A binder for this site must solve two chemical problems at once: covering the nonpolar side chains that line the target's helices, and finding partners for the lysines and arginines among them, which are costly to strip of water. The target is an MftR C-terminal domain-containing protein from Microbacteriaceae, and the starting design is a 92-residue minibinder.

Target sequence: MHAAGTYFDRDKRPFSRARQTIIEADPALQERELGKLATLKIHLGALLRDRGVPEPAATIAAETAVTVFHLTFQRWIAPGEERSFEDIASERLDALASLVHPVR

Starting binder sequence: MAEKLTREEKEEIFEEDDLDWLLMALAIVARAVRLKSLAKEYKLFKRIVKKARKLSKKKRKKVRKKLLKMFSNGGFVSVEELEELLEEIEEE

Here is the predicted structure of the unmutated complex.
């Protein structure tokens, strides 16, 4: 009777879709959403530096990760999308890797 | 029902996914830079977020504030701090 995985994913996406509708209707919340993304970059950058990633790589990695997250999130909540967040994120990371390290 | 929300309800909805966003972004950066030194922290963070969902709204907000503070300016996220928070959640 354990449904933790299903319960976890089931509630998050419908909630996130509803949340996004509310934010899109409120310019003040839209501005705050951008602030959340900026704060997330700062946090991830600090964490990477603490773990020995030097600048500028730490900043670049943090900026890139938040961009991939945001693009993934936007696709994940799109109408009709049923793939997991993880699958969509993997697709985005693979696309980025292909641009940076082209396969011959 | 979403159209008839009070200001307080809108604020709660806006803040509710803060931990989820941090968790998802952390998973992406750890994978992107192959940072193995974050594996224990990520697992503990994920457990904390999952357990927090079962808490009352008030207790969830308290946990959210503590986790975000660990990541704030100059904050350091450690296995010890995450283990202490997880233990605190289990006591509540």
């Amino acid at each position: 009777m354990h449904a933790a995985g299903t319960y976890f994913d089931r509630d998050k996406r419908p909630f996130s879709r509803a949340r996004q509708t509310i934010i899109e209707a409120d310019p003040a919340l839209q501005e705050r959403e951008l602030g959340k993304l900026a704060t997330l970059k700062i946090h991830l950058g600090a964490l990477l530096r603490d773990r020995g990633v030097p600048e500028p790589a730490a900043t670049i990695a943090a900026e890139t990760a938040v961009t991939v997250f945001h693009l993934t999130f936007q696709r994940w909540i799109a109408p009709g999308e049923e793939r997991s967040f993880e699958d969509i994120a993997s697709e985005r990371l693979d696309a980025l890797a292909s641009l940076v390290h082209p396969v011959r | 029902m979403a159209e008839k929300l009070t200001r307080e309800e809108k604020e709660e909805i806006f803040e509710e996914d803060d931990l989820d966003w941090l968790l998802m972004a952390l998973a992406i950066v750890a994978r992107a830079v192959r940072l193995k030194s974050l594996a224990k922290e990520y697992k503990l963070f994920k457990r904390i977020v999952k357990k927090a969902r079962k808490l009352s709204k008030k207790k969830r907000k308290k946990v959210r504030k503590k986790l975000l503070k660990m990541f704030s300016n100059g904050g350091f996220v450690s296995v010890e701090e995450l283990e202490e928070l997880l233990e605190e959640i289990e006591e509540e």

The binder's first helix supplies most of the contacts, setting acidic residues against target K12, R19, R32 and K36, and hydrophobic ones against a patch around target L40, A65 and F69. Later loops and helices meet target H43, L47 and R51. All structures and outcomes here come from computation rather than experiment. Each trial makes one or more replacements in the working design, the best binder so far, and is judged against it.

## Trial 1: F71I

Against the target, the F71I variant is predicted to perform worse than the working design. In the binder's third helix, F71 rests against target H43 and shares a backbone hydrogen bond with it. With isoleucine, the complex cannot be modelled reliably, so the new contacts are unknown. A branched aliphatic chain may be a poor substitute for a flat ring here. F71 stays.

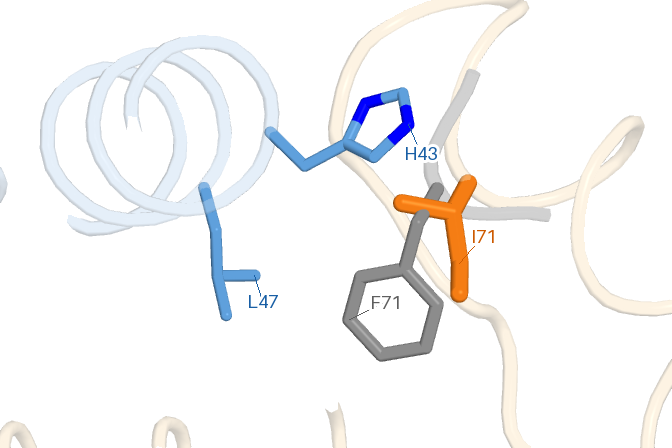
F71I beside target H43 and L47, with the old side chain in gray, the new one in orange and target residues in blue. In every panel, a dashed line is a polar contact in that particular model; the discussion ignores those that don't recur across predictions.

## Trial 2: L38D

After L38D, predicted binding deteriorates sharply. Binder L38, in a loop, lies against target L47 and R51. Aspartate could in principle pair with the arginine, but no dependable bound arrangement emerges. The likely cost is losing nonpolar cover while placing a charge next to a leucine. The replacement is discarded.

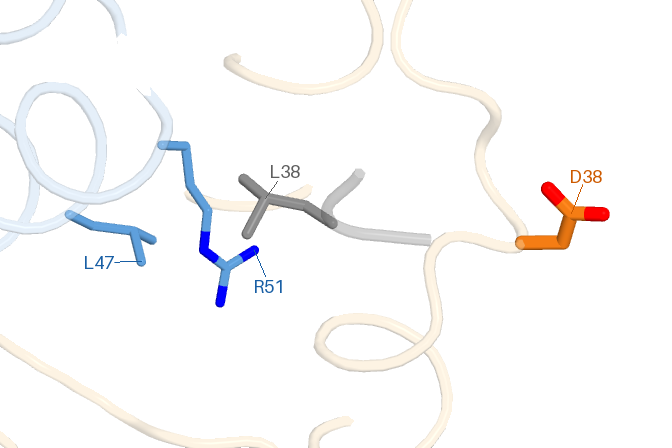
L38D, with the variant laid onto the earlier design's pose, near target L47 and R51.

## Trial 3: D18K and R53K

Computed binding after D18K and R53K is worse than that of the working design. In the first helix, D18 forms a salt bridge with target K36, whereas K18 merely touches it. In the second, R53 grazes target K12, and K53 brings its positive charge close to that lysine. New contacts elsewhere, including a salt bridge from binder R31 to target D94, do not compensate. Repulsion is plausible at either position, and neither replacement is kept.

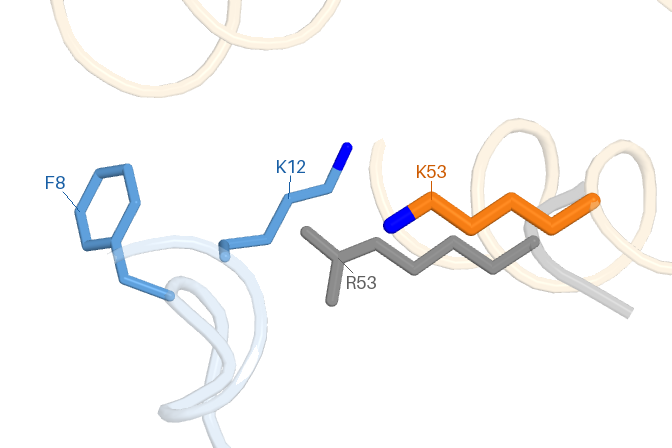
R53K with target F8 and K12.

## Trial 4: E11T and L38A

Together, E11T and L38A are expected to leave the binder less able to bind the target. T11, in the first helix, gives up the glutamate's salt bridge to target R32. A38 still reaches target L47 but not R51, which also loses its backbone hydrogen bond with binder V77. A looser hold on R51 would fit the L38D result, although this pair does not isolate the cause. Both are dropped.

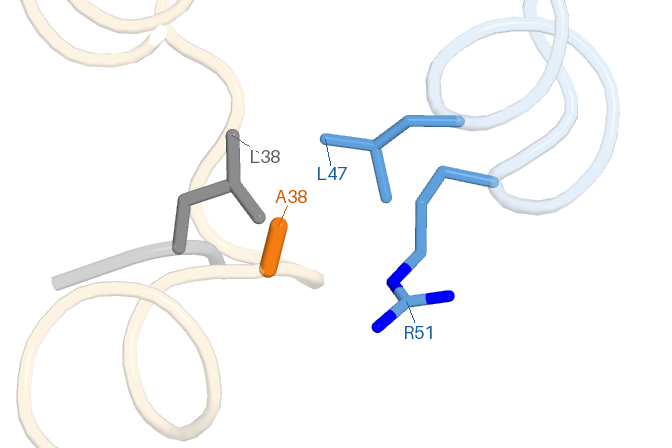
L38A with target L47 and R51.

## Trial 5: I28L and V29I

The variant carrying I28L and V29I is predicted to lose affinity. Both first-helix positions face the hydrophobic patch. I28 touches target A65, V68, F69, F85, A89 and L93, while L28 retains only V68 and F69. I29 adds target A62 to the valine's contacts with L44, L48 and A65. Since both positions remain nonpolar, shape is the probable issue. The working design is unchanged.

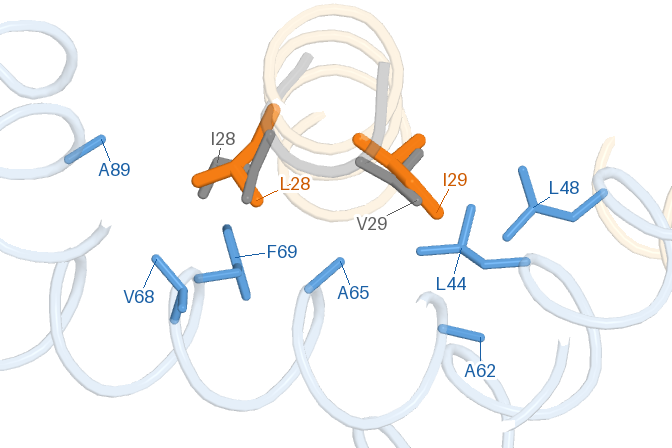
I28L and V29I among target L44, L48, A62, A65, V68, F69 and A89.

## Trial 6: V29H

In the model, V29H performs worse than the working design. Histidine meets the same target residues as valine, L44, L48 and A65, but nearby binder I28 loses target L93, and binder D17 loses its salt bridge to target K36. A larger, polar ring in nonpolar surroundings may shift the helix. H29 is not retained.

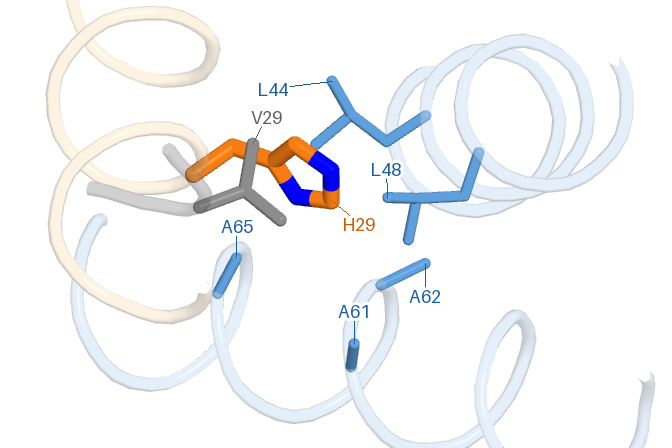
V29H with target L44, L48, A61, A62 and A65.

## Trial 7: A25S and V29A

Predicted binding improves after A25S and V29A. S25 keeps the alanine's contact with target F69 but leaves L40, and A29 only brushes L44 and A65, where valine was closely packed. Meanwhile, binder L26 gains contact with target L47. Less bulk at position 29 may let the first helix settle differently, consistent with the setbacks involving isoleucine and histidine, but neither replacement can be credited alone. Both enter the working design.

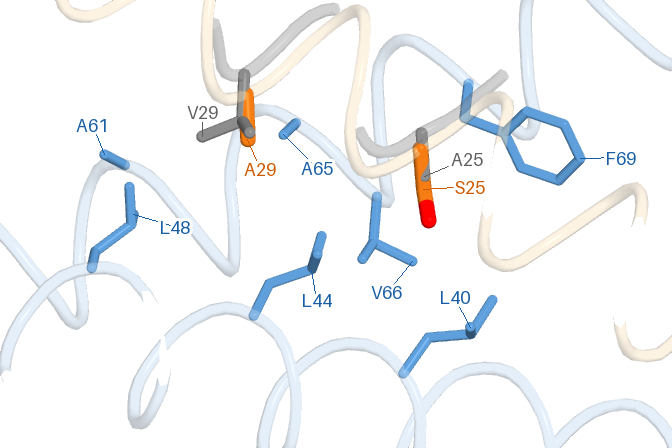
A25S and V29A among target L40, L44, L48, A61, A65, V66 and F69.

## Trial 8: D20S

Modelled binding after D20S is worse than that of the working design. In the updated complex, first-helix D20 forms a salt bridge with target K12 and a hydrogen bond with Y7, while lying against Y7 and F8. Serine preserves that packing but neither polar interaction, which suggests that the carboxylate is what counts. D20 stays.

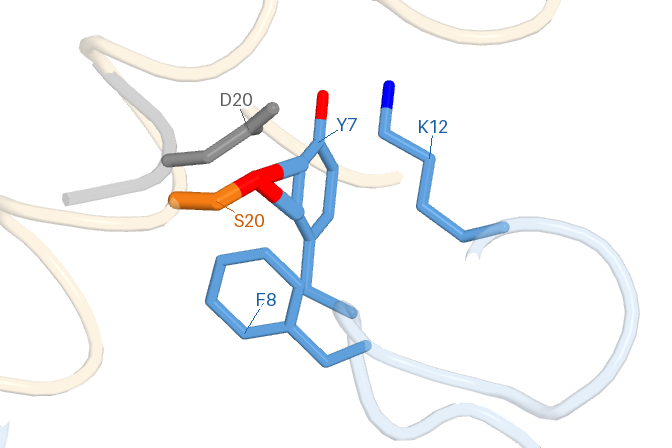
D20S with target Y7, F8 and K12.

## Trial 9: M24I and S25W

M24I with S25W is expected to leave the binder far less able to bind. In the first helix, M24 contacts target A4, F8, F69 and F85, and S25 sits against F69. The variant's placement is too uncertain to assign contacts. Tryptophan may crowd a space that accepts alanine or serine, and isoleucine lacks methionine's flexible reach; either could contribute. The pair is discarded.

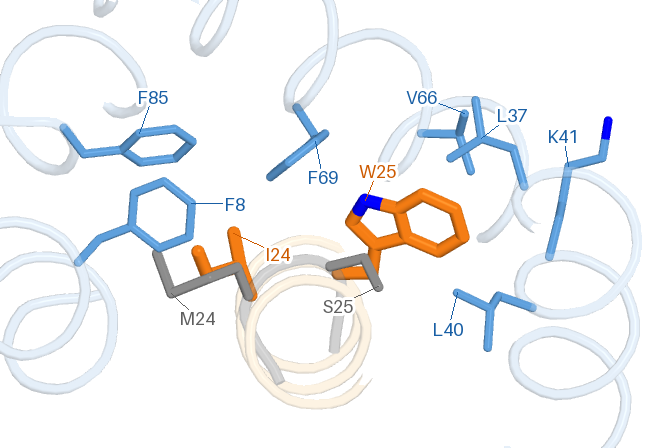
M24I and S25W with target F8, L37, L40, K41, V66, F69 and F85.

## Trial 10: A32I

The A32I variant is predicted to gain affinity. Near the end of the first helix, A32 makes no consistent contact with the target. Isoleucine reaches target A61, T64, A65 and L93, apparently filling unused, largely nonpolar space. That seems to outweigh the packing lost between binder I28 and target L93 and between binder R31 and target S90. I32 joins the working design.

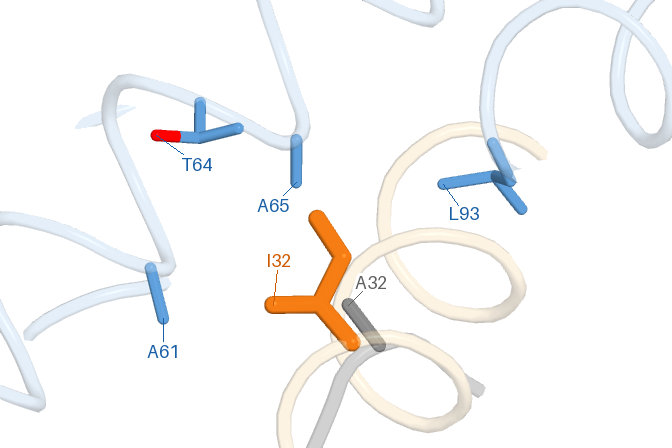
A32I with target A61, T64, A65 and L93.

## Trial 11: L5M

The L5M variant is computed to perform on par with the working design. From the loop before the first helix, either side chain touches target I22, so the two appear to do the same hydrophobic job. Binder E15 gains a salt bridge to target R32 and binder F14 loses contact with target K36, with no evident net benefit. L5 remains.

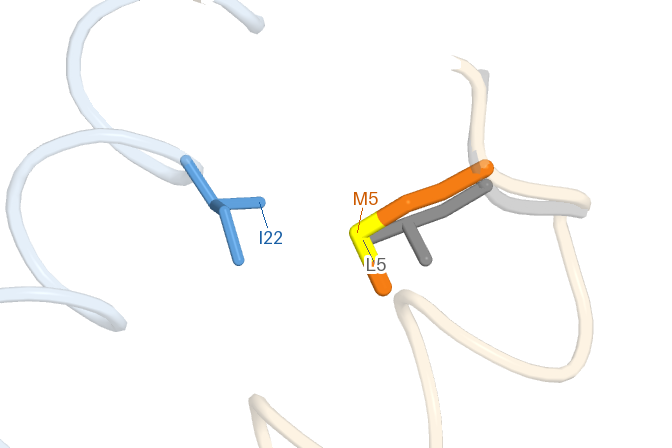
L5M beside target I22.

## Trial 12: F71W

After F71W, predicted binding deteriorates. Tryptophan keeps the phenylalanine's contact with target H43, adds a backbone hydrogen bond to it and reaches L47. However, binder L26 loses target L47, and binder V77 loses its backbone hydrogen bond to target R51. The larger ring may win its contacts at the expense of other residues. F71 is kept.

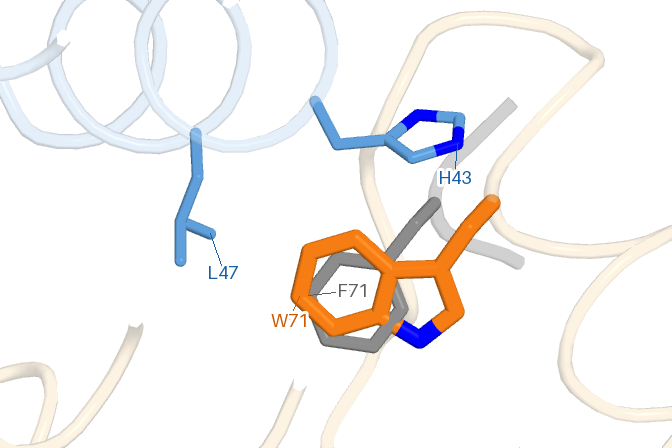
F71W with target H43 and L47.

## Trial 13: E11Q

Computed binding after E11Q is on par with that of the working design. The salt bridge from binder E11 to target R32 becomes a hydrogen bond from glutamine. A neutral polar group with the same reach seems sufficient, whereas the shorter threonine tried earlier scarcely met R32. With no clear gain, E11 stays.

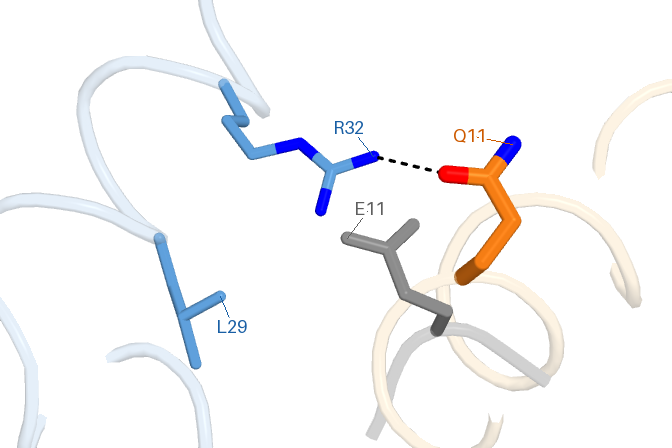
E11Q with target L29 and R32.

## Trial 14: F71L

F71L is expected to leave the binder much less able to bind. Leucine lies against target L47 instead of H43, and distant binder F14 loses its backbone hydrogen bond to target R19 and its packing with K36. Taken with isoleucine and tryptophan, this suggests that position 71 suits a ring of phenylalanine's size, though the contacts do not explain so large a drop. Leucine is rejected.

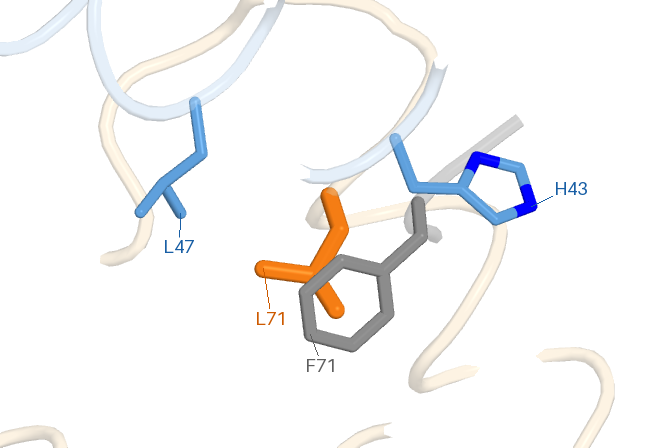
F71L with target H43 and L47.

## Trial 15: F14A

The F14A variant is predicted to gain affinity. First-helix F14 touches target I23, L29, R32, E33 and K36. Alanine surrenders all that packing, but keeps the backbone hydrogen bond to R19 and adds one to K36. Binder R7 gains a salt bridge to target D26, and binder K10 and E11 settle against target I22 and R32, although binder D17 loses its bridge to K36. Removing the ring may let this stretch of helix sit closer. A14 is carried forward.

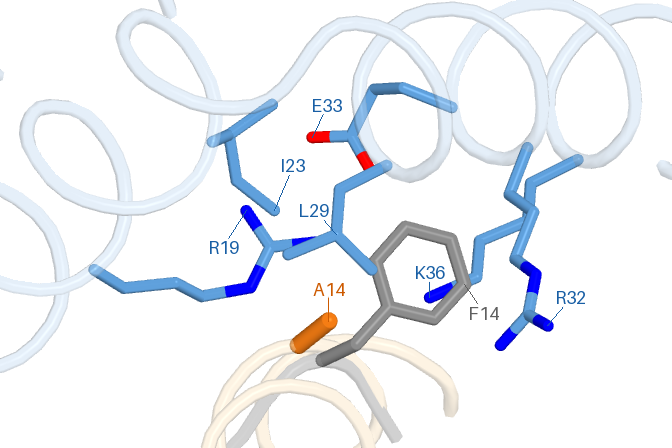
F14A among target R19, I23, L29, R32, E33 and K36.

## Trial 16: I28F

In the model, I28F performs worse than the working design. Phenylalanine retains the isoleucine's contacts with target A65, V68 and F69 and adds T72, F85, A89 and L93. Yet binder M24 loses target F85, and the polar links from binder K10 to target D26 and from binder D17 to target S16 break. The ring may displace the helix, so richer local packing can mislead. I28 stays.

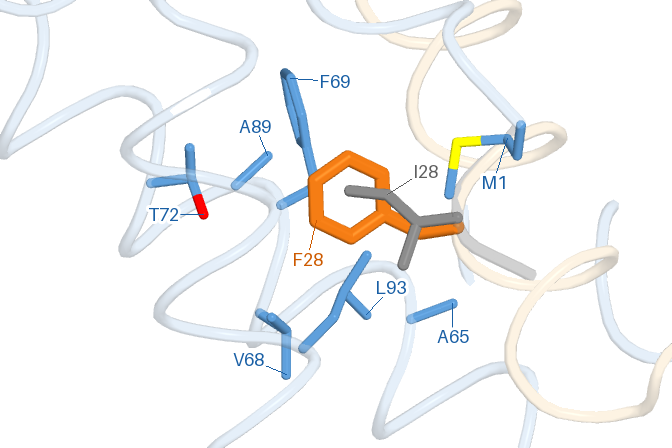
I28F among target M1, A65, V68, F69, T72, A89 and L93.

## Trial 17: S72A

Predicted binding remains comparable after S72A. In the third helix, serine only skims target H43, while alanine rests against it. Elsewhere, binder K10 loses its salt bridge to target D26 and its contact with L29. The hydroxyl appears dispensable, but removing it brings no clear advantage, so S72 remains.

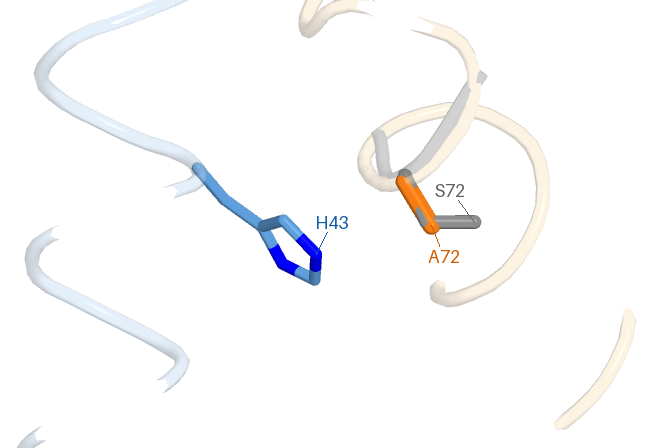
S72A beside target H43.

## What the predictions favor

The best design overall is the one from trial 15, carrying F14A, A25S, V29A and A32I. It is predicted to bind far better than the starting design, and its interface is modelled with confidence.

Final binder sequence: MAEKLTREEKEEIAEEDDLDWLLMSLAIAARIVRLKSLAKEYKLFKRIVKKARKLSKKKRKKVRKKLLKMFSNGGFVSVEELEELLEEIEEE

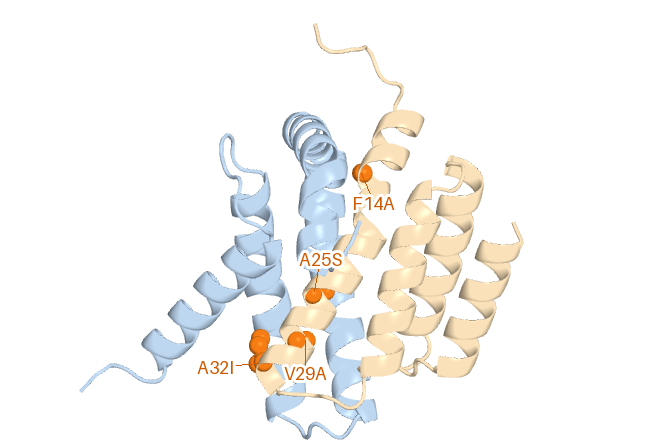
The whole final complex, with the target in pale blue, the binder in pale orange and side chains that differ from the start as orange spheres.

The predictions favor a first helix whose hydrophobic face matches the target's shape. Binder W21, M24 and I28 gather around target F69, and isoleucine at 32 extends the packing to target A61 and T64. Small side chains are favored at 14 and, tested as a pair, at 25 and 29. Extra bulk fares poorly at 28 and 29, as does tryptophan at 25 combined with isoleucine at 24.

Along the target's basic surface, the models favor acidic partners, with binder D17, D18 and D20 pairing with target K12, R19 and K36. Avoid removing the charge at 20 or setting lysines against the target's own. Other positions are more forgiving: 11 accepts glutamine, 5 methionine and 72 alanine.

Around target L47 and R51, the predictions favor keeping leucine at binder position 38, rather than a short or charged residue, and phenylalanine at 71, rather than an aliphatic chain or a larger ring. F71 touches L47 instead of H43 in the final model, so its value probably lies in overall fit. Throughout, the favored side chain appears to be the one that fills the available space while letting the rest of the binder sit well.